# Shaping a minibinder for an XRE family transcriptional regulator

## The starting design and how it sits

The starting design is a 64-residue helical minibinder that lies against a bacterial XRE family transcriptional regulator.

Target sequence: MAAKADKPLRKVLAENLRRYRANRGLSQESLADEAGLHRTFVGAVERSERNISLDNIEKLAGALKVSPYELLRPKADPLIVRPTPG

Starting binder: QSEDEEDEKALLEGVIDEALLWRGFYEAPESDKPYFREAIRRNRENRARIRAARAARRARRAQQ

The predicted pose of the binder on its target:
């Protein structure tokens, strides 16, 4: 029986964002620069502390070369996940 | 009272702008569309629970 995740939506977004950013080898600061956003905003989203507007999700998705759907999907692509040591 | 604030924070983690969920729905493959439909339902429910909790808190203060 596959259990569907009841993960809070802000955590889904945060995890997908972190995974796609790490796949591109980008720091939070580099992603923010690419997206035209402030670094502290990216950090807050990755900590599930902020809502995000449609305009800002499009900027992040564009910088990561994915669609906004990819940032909201229930299962991140496992081939993309590459944990980086801290 | 601090328990009320912690409960609200937990509910807020399940709330994002509905427009984002509709964007995800329209872009999703058919196999993922039911997920987004359910996510929209839960998002609306969590917003309603936050409103109800805030109203109950105001009512308690008015009686004290």
């Amino acid at each position: 029986m596959a259990a569907k995740a009841d993960k809070p939506l802000r955590k889904v977004l945060a995890e997908n964002l972190r995974r796609y950013r790490a796949n591109r080898g980008l720091s939070q600061e580099s992603l923010a620069d690419e997206a035209g956003l402030h670094r502290t905003f990216v950090g807050a989203v990755e900590r599930s502390e902020r809502n995000i507007s449609l305009d800002n999700i499009e900027k992040l998705a564009g910088a990561l070369k994915v669609s906004p759907y990819e940032l909201l999907r229930p299962k991140a692509d496992p081939l993309i996940v590459r944990p980086t040591p801290g | 009272q601090s328990e009320d604030e912690e409960d609200e924070k937990a509910l807020l983690e399940g709330v994002i702008d509905e427009a984002l969920l509709w964007r995800g729905f329209y872009e999703a493959p058919e196999s993922d569309k039911p997920y987004f439909r359910e996510a929209i339902r839960r998002n609306r429910e969590n917003r309603a629970r936050i409103r109800a909790a805030r109203a109950a808190r105001r009512a308690r203060r008015a009686q004290q």

The end of the binder's first helix and the following loop hydrogen-bond to target Leu9, Arg10 and Asn51. Its second helix covers target Ile52, Leu54 and Ile57 and forms a salt bridge with target Glu58. The next turn and the third helix surround target Tyr69 and reach target Leu72 and Pro74.

All complexes here are computer models, and every binding outcome is predicted from them rather than measured. Each trial mutates the parent sequence, meaning the best binder so far, which is replaced only where stated.

## The second helix and the loop before it

Trial 1. What happens on changing glycine 24 to alanine and serine 31 to valine? Gly24 only grazes target Tyr69 and Leu72, and Ser31 has no lasting target contact.

Result: The pair is predicted to be advantageous and enters the parent sequence. Ala24 rests against target Tyr69 and Leu72, and binder Leu20 gains contact with target Ser53. The added methyl group plausibly fills a gap and steadies the helix, although a contribution from Val31, still off the interface, cannot be excluded.

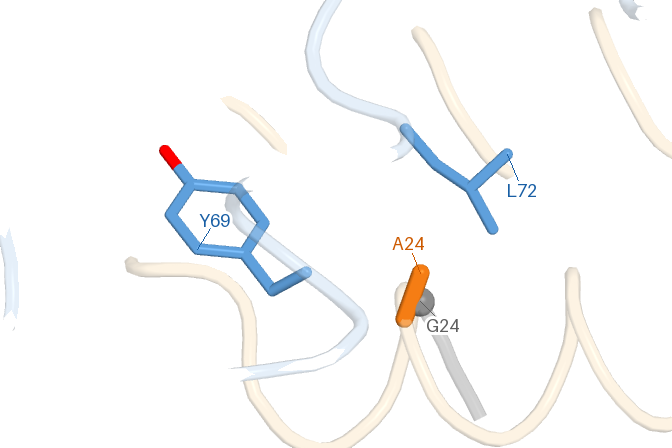
Glycine 24 to alanine, with the old residue in gray, the new one in orange, and target Tyr69 and Leu72 in blue. These views use one predicted model apiece and draw its polar contacts as dashes; only those that persist from model to model count as bonds in the text.

Trial 2. What about valine 15 to threonine with leucine 20 to valine? The Val15 backbone hydrogen-bonds to target Arg10, while Leu20 covers target Ile52, Ser53, Leu54 and Ile57.

Result: This variant is predicted to bind more weakly. Both new residues keep those contacts, but backbone hydrogen bonds vanish from binder Glu13 to target Leu9 and Arg10, and from binder Asp17 to target Asn51. A less well seated loop may be responsible.

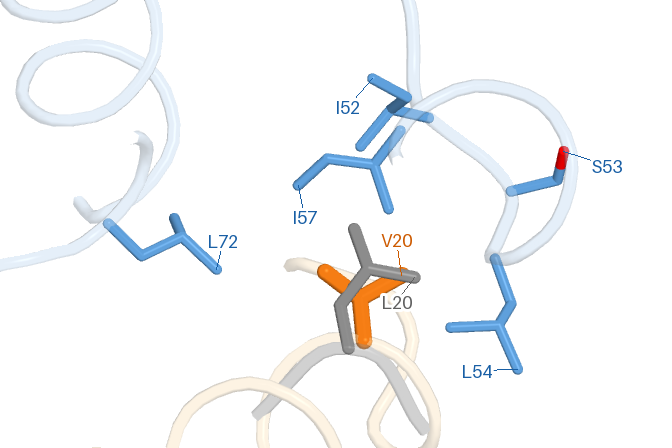
Leucine 20 to valine beside target Ile52, Ser53, Leu54 and Ile57.

Trial 3. What if valine 15 to threonine and leucine 20 to valine are joined by glutamate 8 to aspartate? Glu8 makes no persistent contact with the target.

Result: The trio is predicted to bind more tightly, and all three mutations are carried forward. Thr15 adds a hydrogen bond to target Arg10, and Val20 preserves the packing. Binder Ile16 reaches target Ile52, and binder Asp17 gains a hydrogen bond to target Asn51. Only Asp8 separates this from trial 2, yet it does not engage the target, so it presumably acts indirectly, perhaps by positioning the loop.

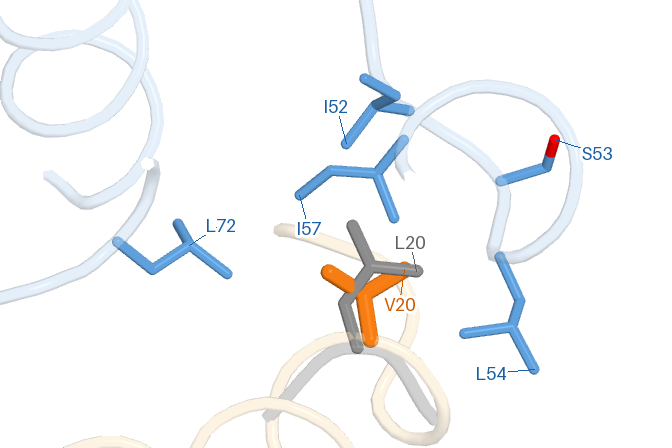
Leucine 20 to valine among target Ile52, Leu54, Ile57 and Leu72.

## The first helix's tip and the third helix

Trial 4. How do leucine 12 to isoleucine and glutamate 13 to aspartate fare? The Leu12 backbone bonds to target Arg10, and the Glu13 backbone pairs with that of target Leu9 and Arg10.

Result: They are predicted to be severely damaging. Ile12 keeps its bond, but Asp13 merely brushes target Arg10, and binder Thr15 loses its added bond. Both replacements favor helices less, which might distort this tip.

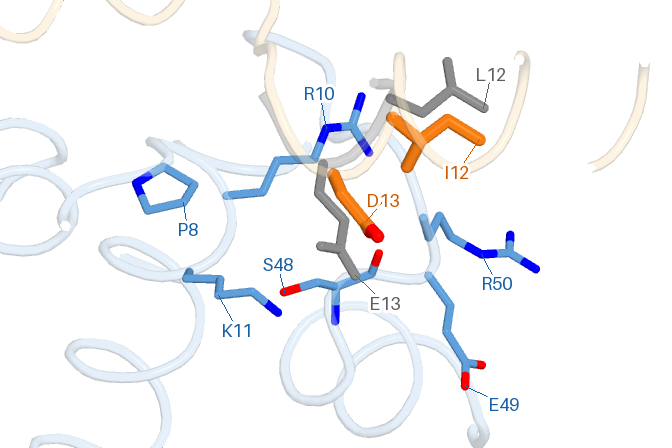
Leucine 12 to isoleucine and glutamate 13 to aspartate near target Pro8, Arg10 and Ser48.

Trial 5. What follows from glutamate 13 to glutamine and tyrosine 35 to histidine? Glu13 supplies the backbone pairing, and Tyr35 leans on target Pro74.

Result: The mutations are predicted to be tolerated, with essentially no change, and are not kept. Gln13 retains the pairing, touches target Pro8 and bonds to the backbone of target Ser48. His35 still meets target Pro74, while binder Ile16 leaves target Ile52. Gains and losses may cancel.

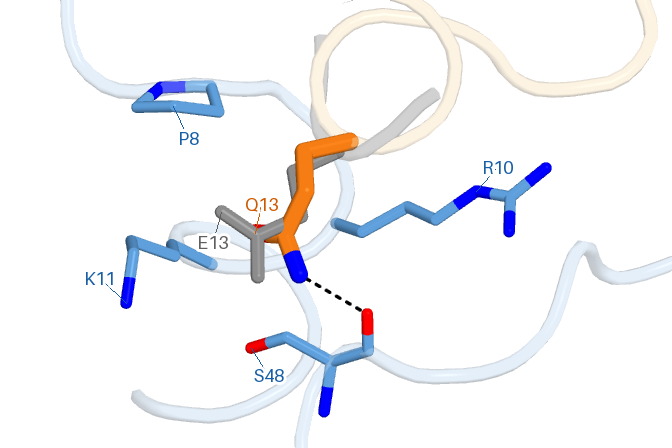
Glutamate 13 to glutamine with target Pro8, Arg10, Lys11 and Ser48.

Trial 6. What do tyrosine 35 to phenylalanine and asparagine 43 to histidine do? The original residues touch target Pro74 and Leu9, respectively.

Result: Much weaker binding is predicted. Phe35 touches both target residues, but His43 disengages, and the binder loses its Glu13 pairing and added Thr15 bond. Repacking around target Leu9 may disturb these neighboring hydrogen bonds.

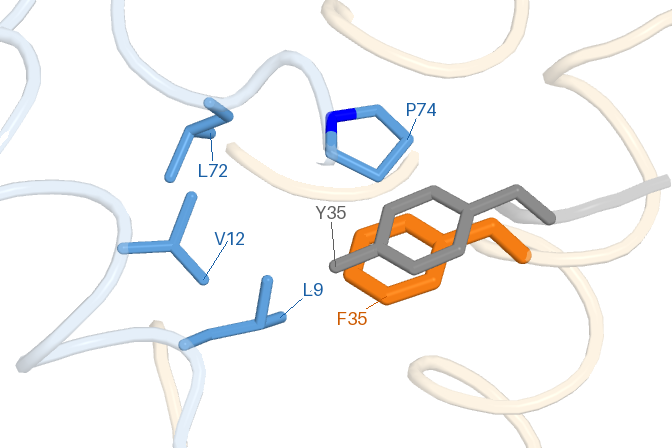
Tyrosine 35 to phenylalanine beside target Leu9, Val12, Leu72 and Pro74.

Trial 7. How does the binder respond to glycine 14 to leucine and threonine 15 to glutamine? Gly14 skims target Pro8 and Leu9, and Thr15 hydrogen-bonds to target Arg10.

Result: It is predicted to bind more weakly. The binder shifts, neither new residue holds the target, and its Leu12 and Glu13 backbone bonds disappear. New contacts, including a salt bridge from binder Glu13 to target Arg10, apparently cannot compensate. The turn may need compact residues.

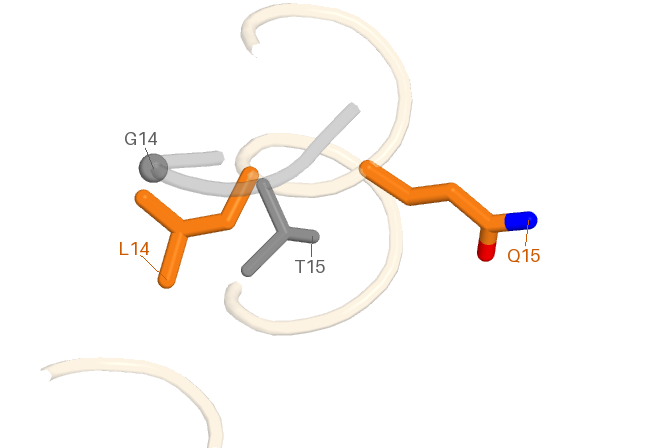
Glycine 14 to leucine and threonine 15 to glutamine, with the old binder overlaid on the new pose.

Trial 8. What comes of leucine 12 to tyrosine and asparagine 43 to tyrosine? Leu12 bonds through its backbone to target Arg10, and Asn43 lies against target Leu9.

Result: The combination is predicted to be damaging. Tyr12 keeps its bond and reaches target Asn51, but Tyr43 loses contact. As in trial 6, binder residue 35 meets target Leu9 while the Glu13 pairing and added Thr15 bond break, suggesting that rings fit poorly at position 43.

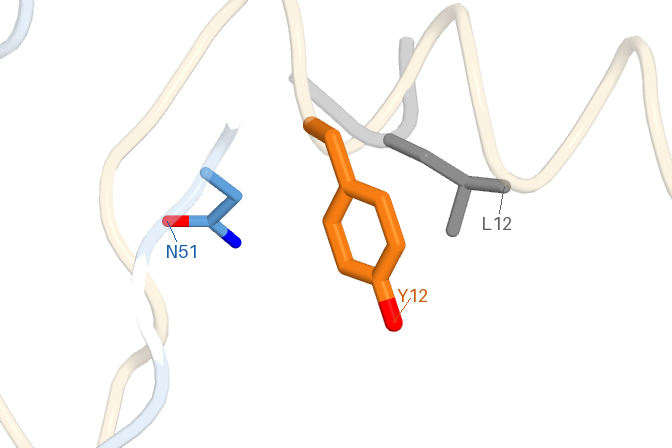
Leucine 12 to tyrosine near target Asn51, with the old binder overlaid on the new pose.

Trial 9. What about glutamate 13 to asparagine, aspartate 17 to alanine and tyrosine 35 to methionine? Glu13 pairs with target Leu9 and Arg10, Asp17 bonds to target Asn51, and Tyr35 contacts target Pro74.

Result: The variant is predicted to bind far more weakly and cannot be placed reliably on the target. Alanine lacks aspartate's hydrogen-bonding side chain, a possible cause, but the three effects cannot be separated.

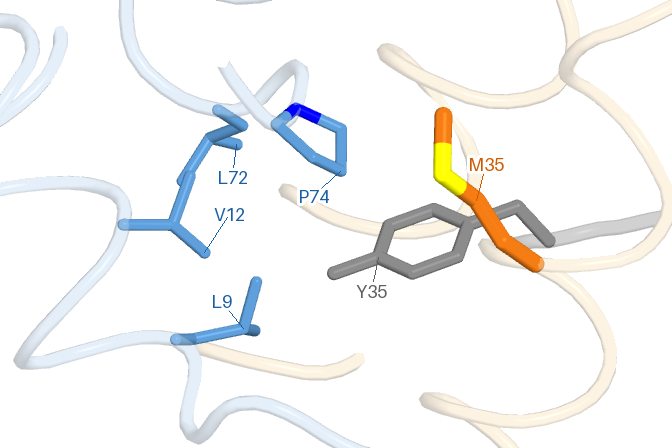
Tyrosine 35 to methionine with target Leu9, Val12, Leu72 and Pro74.

## The surfaces around target Leu9, Glu58 and Tyr69

Trial 10. What happens with valine 20 to leucine and glutamate 27 to aspartate? Val20 sits on the patch around target Leu54, and Glu27 hydrogen-bonds to the backbone of target Tyr69.

Result: This pair is predicted to be strongly damaging. Leu20 stays on the patch but misses target Ser53, and Asp27 scarcely reaches target Pro68 and Tyr69. Binder Glu13, Thr15 and Arg23 also lose contacts. Aspartate is probably too short for the bond, though the restored leucine may contribute.

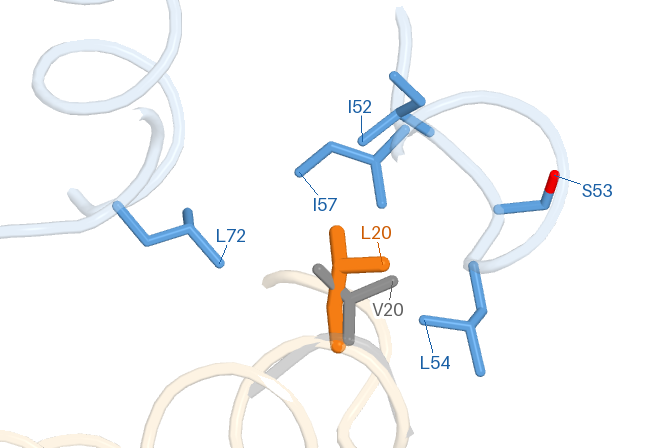
Valine 20 to leucine against target Ile52, Ser53, Leu54 and Ile57.

Trial 11. How do glutamate 13 to aspartate, arginine 23 to glutamine and tyrosine 35 to histidine combine? Glu13 provides backbone pairing and Tyr35 meets target Pro74. Arg23 lies along target Leu54 and Pro68 and forms the salt bridge with target Glu58.

Result: Predicted binding is much weaker. His35 keeps its contact, but Gln23 loses target Glu58, Asp13 loses the pairing, and binder Thr15 and Asn43 let go of their partners. Losing charge complementarity and hydrogen bonds together probably explains the drop.

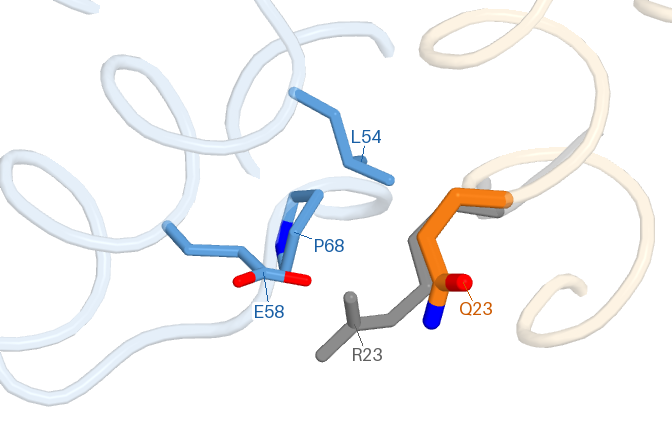
Arginine 23 to glutamine beside target Leu54, Glu58 and Pro68.

Trial 12. What is the effect of leucine 12 to glutamine and alanine 39 to isoleucine? Leu12 has its backbone bond to target Arg10, while Ala39 lightly touches target Leu9.

Result: The mutations are predicted to be very damaging. Ile39 presses against target Leu9, but Gln12 disengages, and the binder's Glu13 pairing and added Thr15 bond disappear. Extra bulk may displace the helix tip, or polar glutamine may support it poorly.

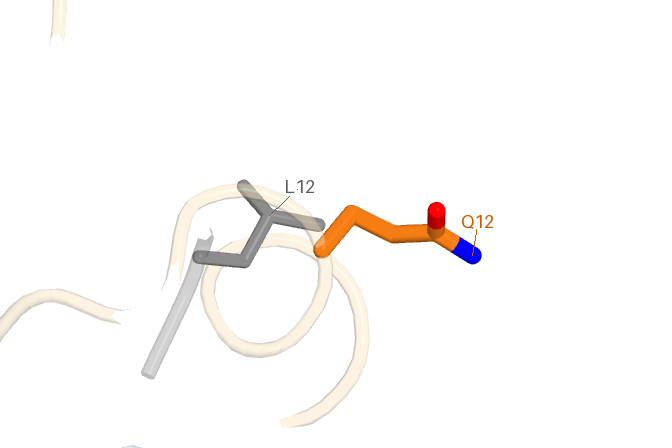
Leucine 12 to glutamine, with the old binder superimposed on the new pose.

Trial 13. What follows from glutamate 13 to methionine, alanine 28 to tyrosine and aspartate 32 to glutamate? Glu13 pairs with the target backbone. Ala28 and Asp32 flank target Tyr69, with Asp32 also hydrogen-bonding to it.

Result: The design is predicted to bind much more weakly, and no dependable arrangement emerges. Larger residues might crowd target Tyr69, but there are no contacts to confirm this.

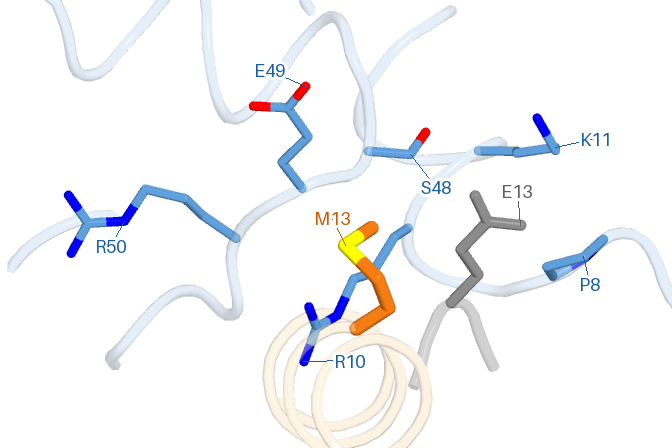
Glutamate 13 to methionine near target Pro8, Arg10 and Ser48, with the variant overlaid on the parent's pose.

Trial 14. How do glutamate 13 to tryptophan and glutamate 27 to histidine fare? Both glutamates bond to the target backbone, the former at Leu9 and Arg10, the latter at Tyr69.

Result: They are predicted to be highly damaging. Trp13 only grazes target Arg10, and His27 skims target Ser67, Pro68 and Tyr69. The likely cost is the loss of hydrogen bonds at two separate anchors.

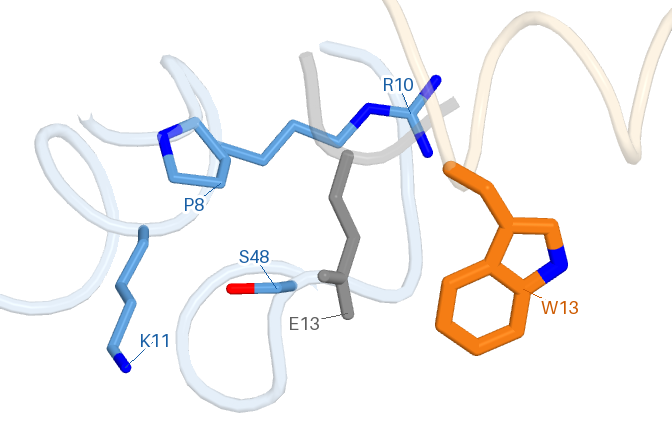
Glutamate 13 to tryptophan beside target Pro8, Arg10, Lys11 and Ser48.

Trial 15. What about leucine 21 to histidine and arginine 42 to lysine? Leu21 rests on target Leu9, and Arg42 on target Asp6.

Result: Far weaker binding is predicted, with the binder's placement uncertain. Polar histidine may suit the hydrophobic contact poorly, and lysine has less reach than arginine, but both explanations are conjecture.

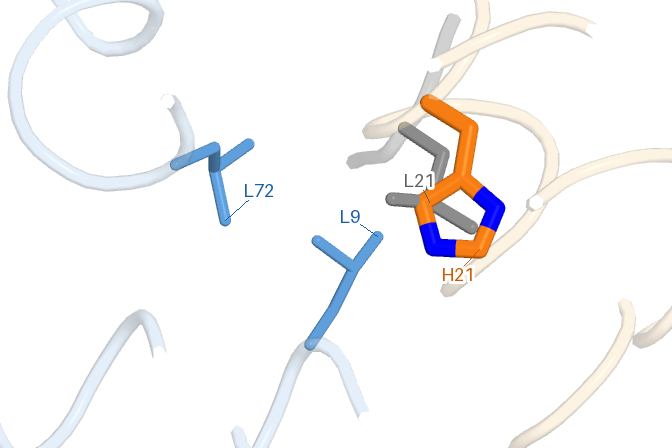
Leucine 21 to histidine near target Leu9 and Leu72.

Trial 16. What do glutamate 13 to aspartate and arginine 23 to valine do? Glu13 makes the backbone pairing, and Arg23 contacts target Leu54, Glu58 and Pro68.

Result: The variant is predicted to bind more weakly. Here Asp13 keeps the pairing and touches target Pro8, so aspartate does not inevitably break those bonds. Val23 retains target Leu54 and Pro68, while binder Val20 leaves target Ile52. The missing salt bridge to target Glu58 is a plausible cause.

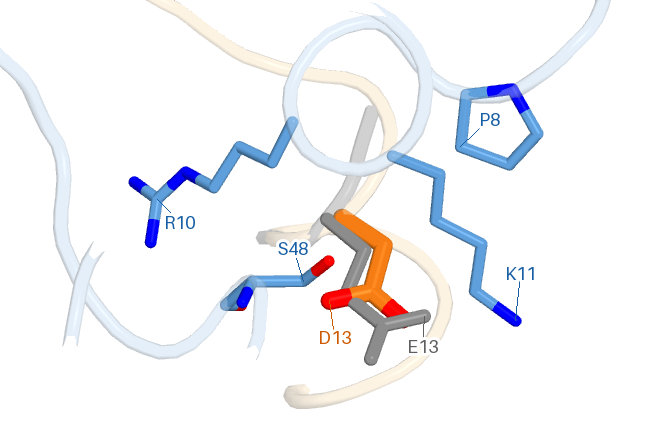
Glutamate 13 to aspartate with target Pro8, Arg10, Lys11 and Ser48.

Trial 17. What comes of glutamate 27 to lysine and proline 29 to glutamine? Glu27 bonds to the backbone of target Tyr69, and Pro29 nestles against that same residue.

Result: The pair is predicted to be severely damaging, leaving no trustworthy model of the complex. Lysine cannot replace glutamate as a hydrogen-bond acceptor, and removing proline may loosen the turn. Either could matter.

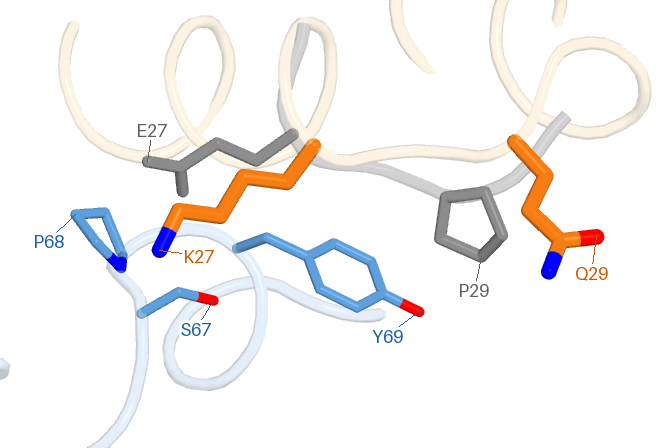
Glutamate 27 to lysine and proline 29 to glutamine near target Ser67, Pro68 and Tyr69, overlaid on the parent's pose.

## The first helix beyond the interface

Trial 18. What happens with aspartate 4 to glutamate and glutamate 5 to aspartate? Neither original residue has a lasting target contact.

Result: The swap is predicted to be advantageous and joins the parent sequence. Both residues remain off the interface and net charge is unchanged, so the contacts do not explain the gain.

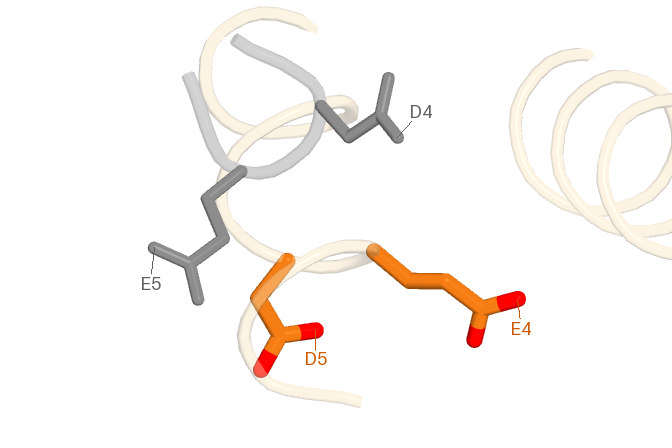
Aspartate 4 to glutamate and glutamate 5 to aspartate, with the old binder overlaid on the new pose.

## The whole interface

The best design combines the mutations of trials 1, 3 and 18. It is predicted to bind far more tightly than the starting design, with a confidently modeled interface.

Final binder: QSEEDEDDKALLEGTIDEAVLWRAFYEAPEVDKPYFREAIRRNRENRARIRAARAARRARRAQQ

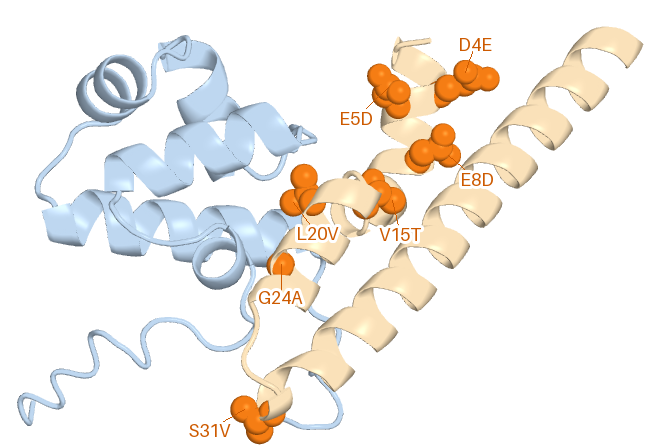
The final complex, with the target pale blue, the binder pale orange, and side chains that differ from the start as orange spheres.

Around target Leu9, Arg10 and Asn51, the predictions favor a precisely seated backbone at binder positions 12 to 17, with compact Gly14 and hydrogen-bonding Thr15 and Asp17. Position 13 accepts glutamate or glutamine. Binder Glu4, Asp5 and Asp8 are favored too, for reasons the contacts leave open.

Across the target's hydrophobic surface, they favor nonpolar side chains at binder positions 16, 20, 21 and 24, bordered by a long, positive Arg23 for target Glu58. Around target Tyr69, the best models keep the reach of binder Glu27 and the close fit of Ala28, Pro29, Asp32 and Phe36, while a ring at position 35 covers target Pro74.

Because mutations came in groups, individual preferences remain inferences. The predictions argue against shortening or reversing the charge of binder Glu27, neutralizing Arg23, making position 21 polar, or adding bulk at positions 14, 28, 39 and 43. Above all, they disfavor new packing gained at the expense of the backbone hydrogen bonds to target Leu9 and Arg10.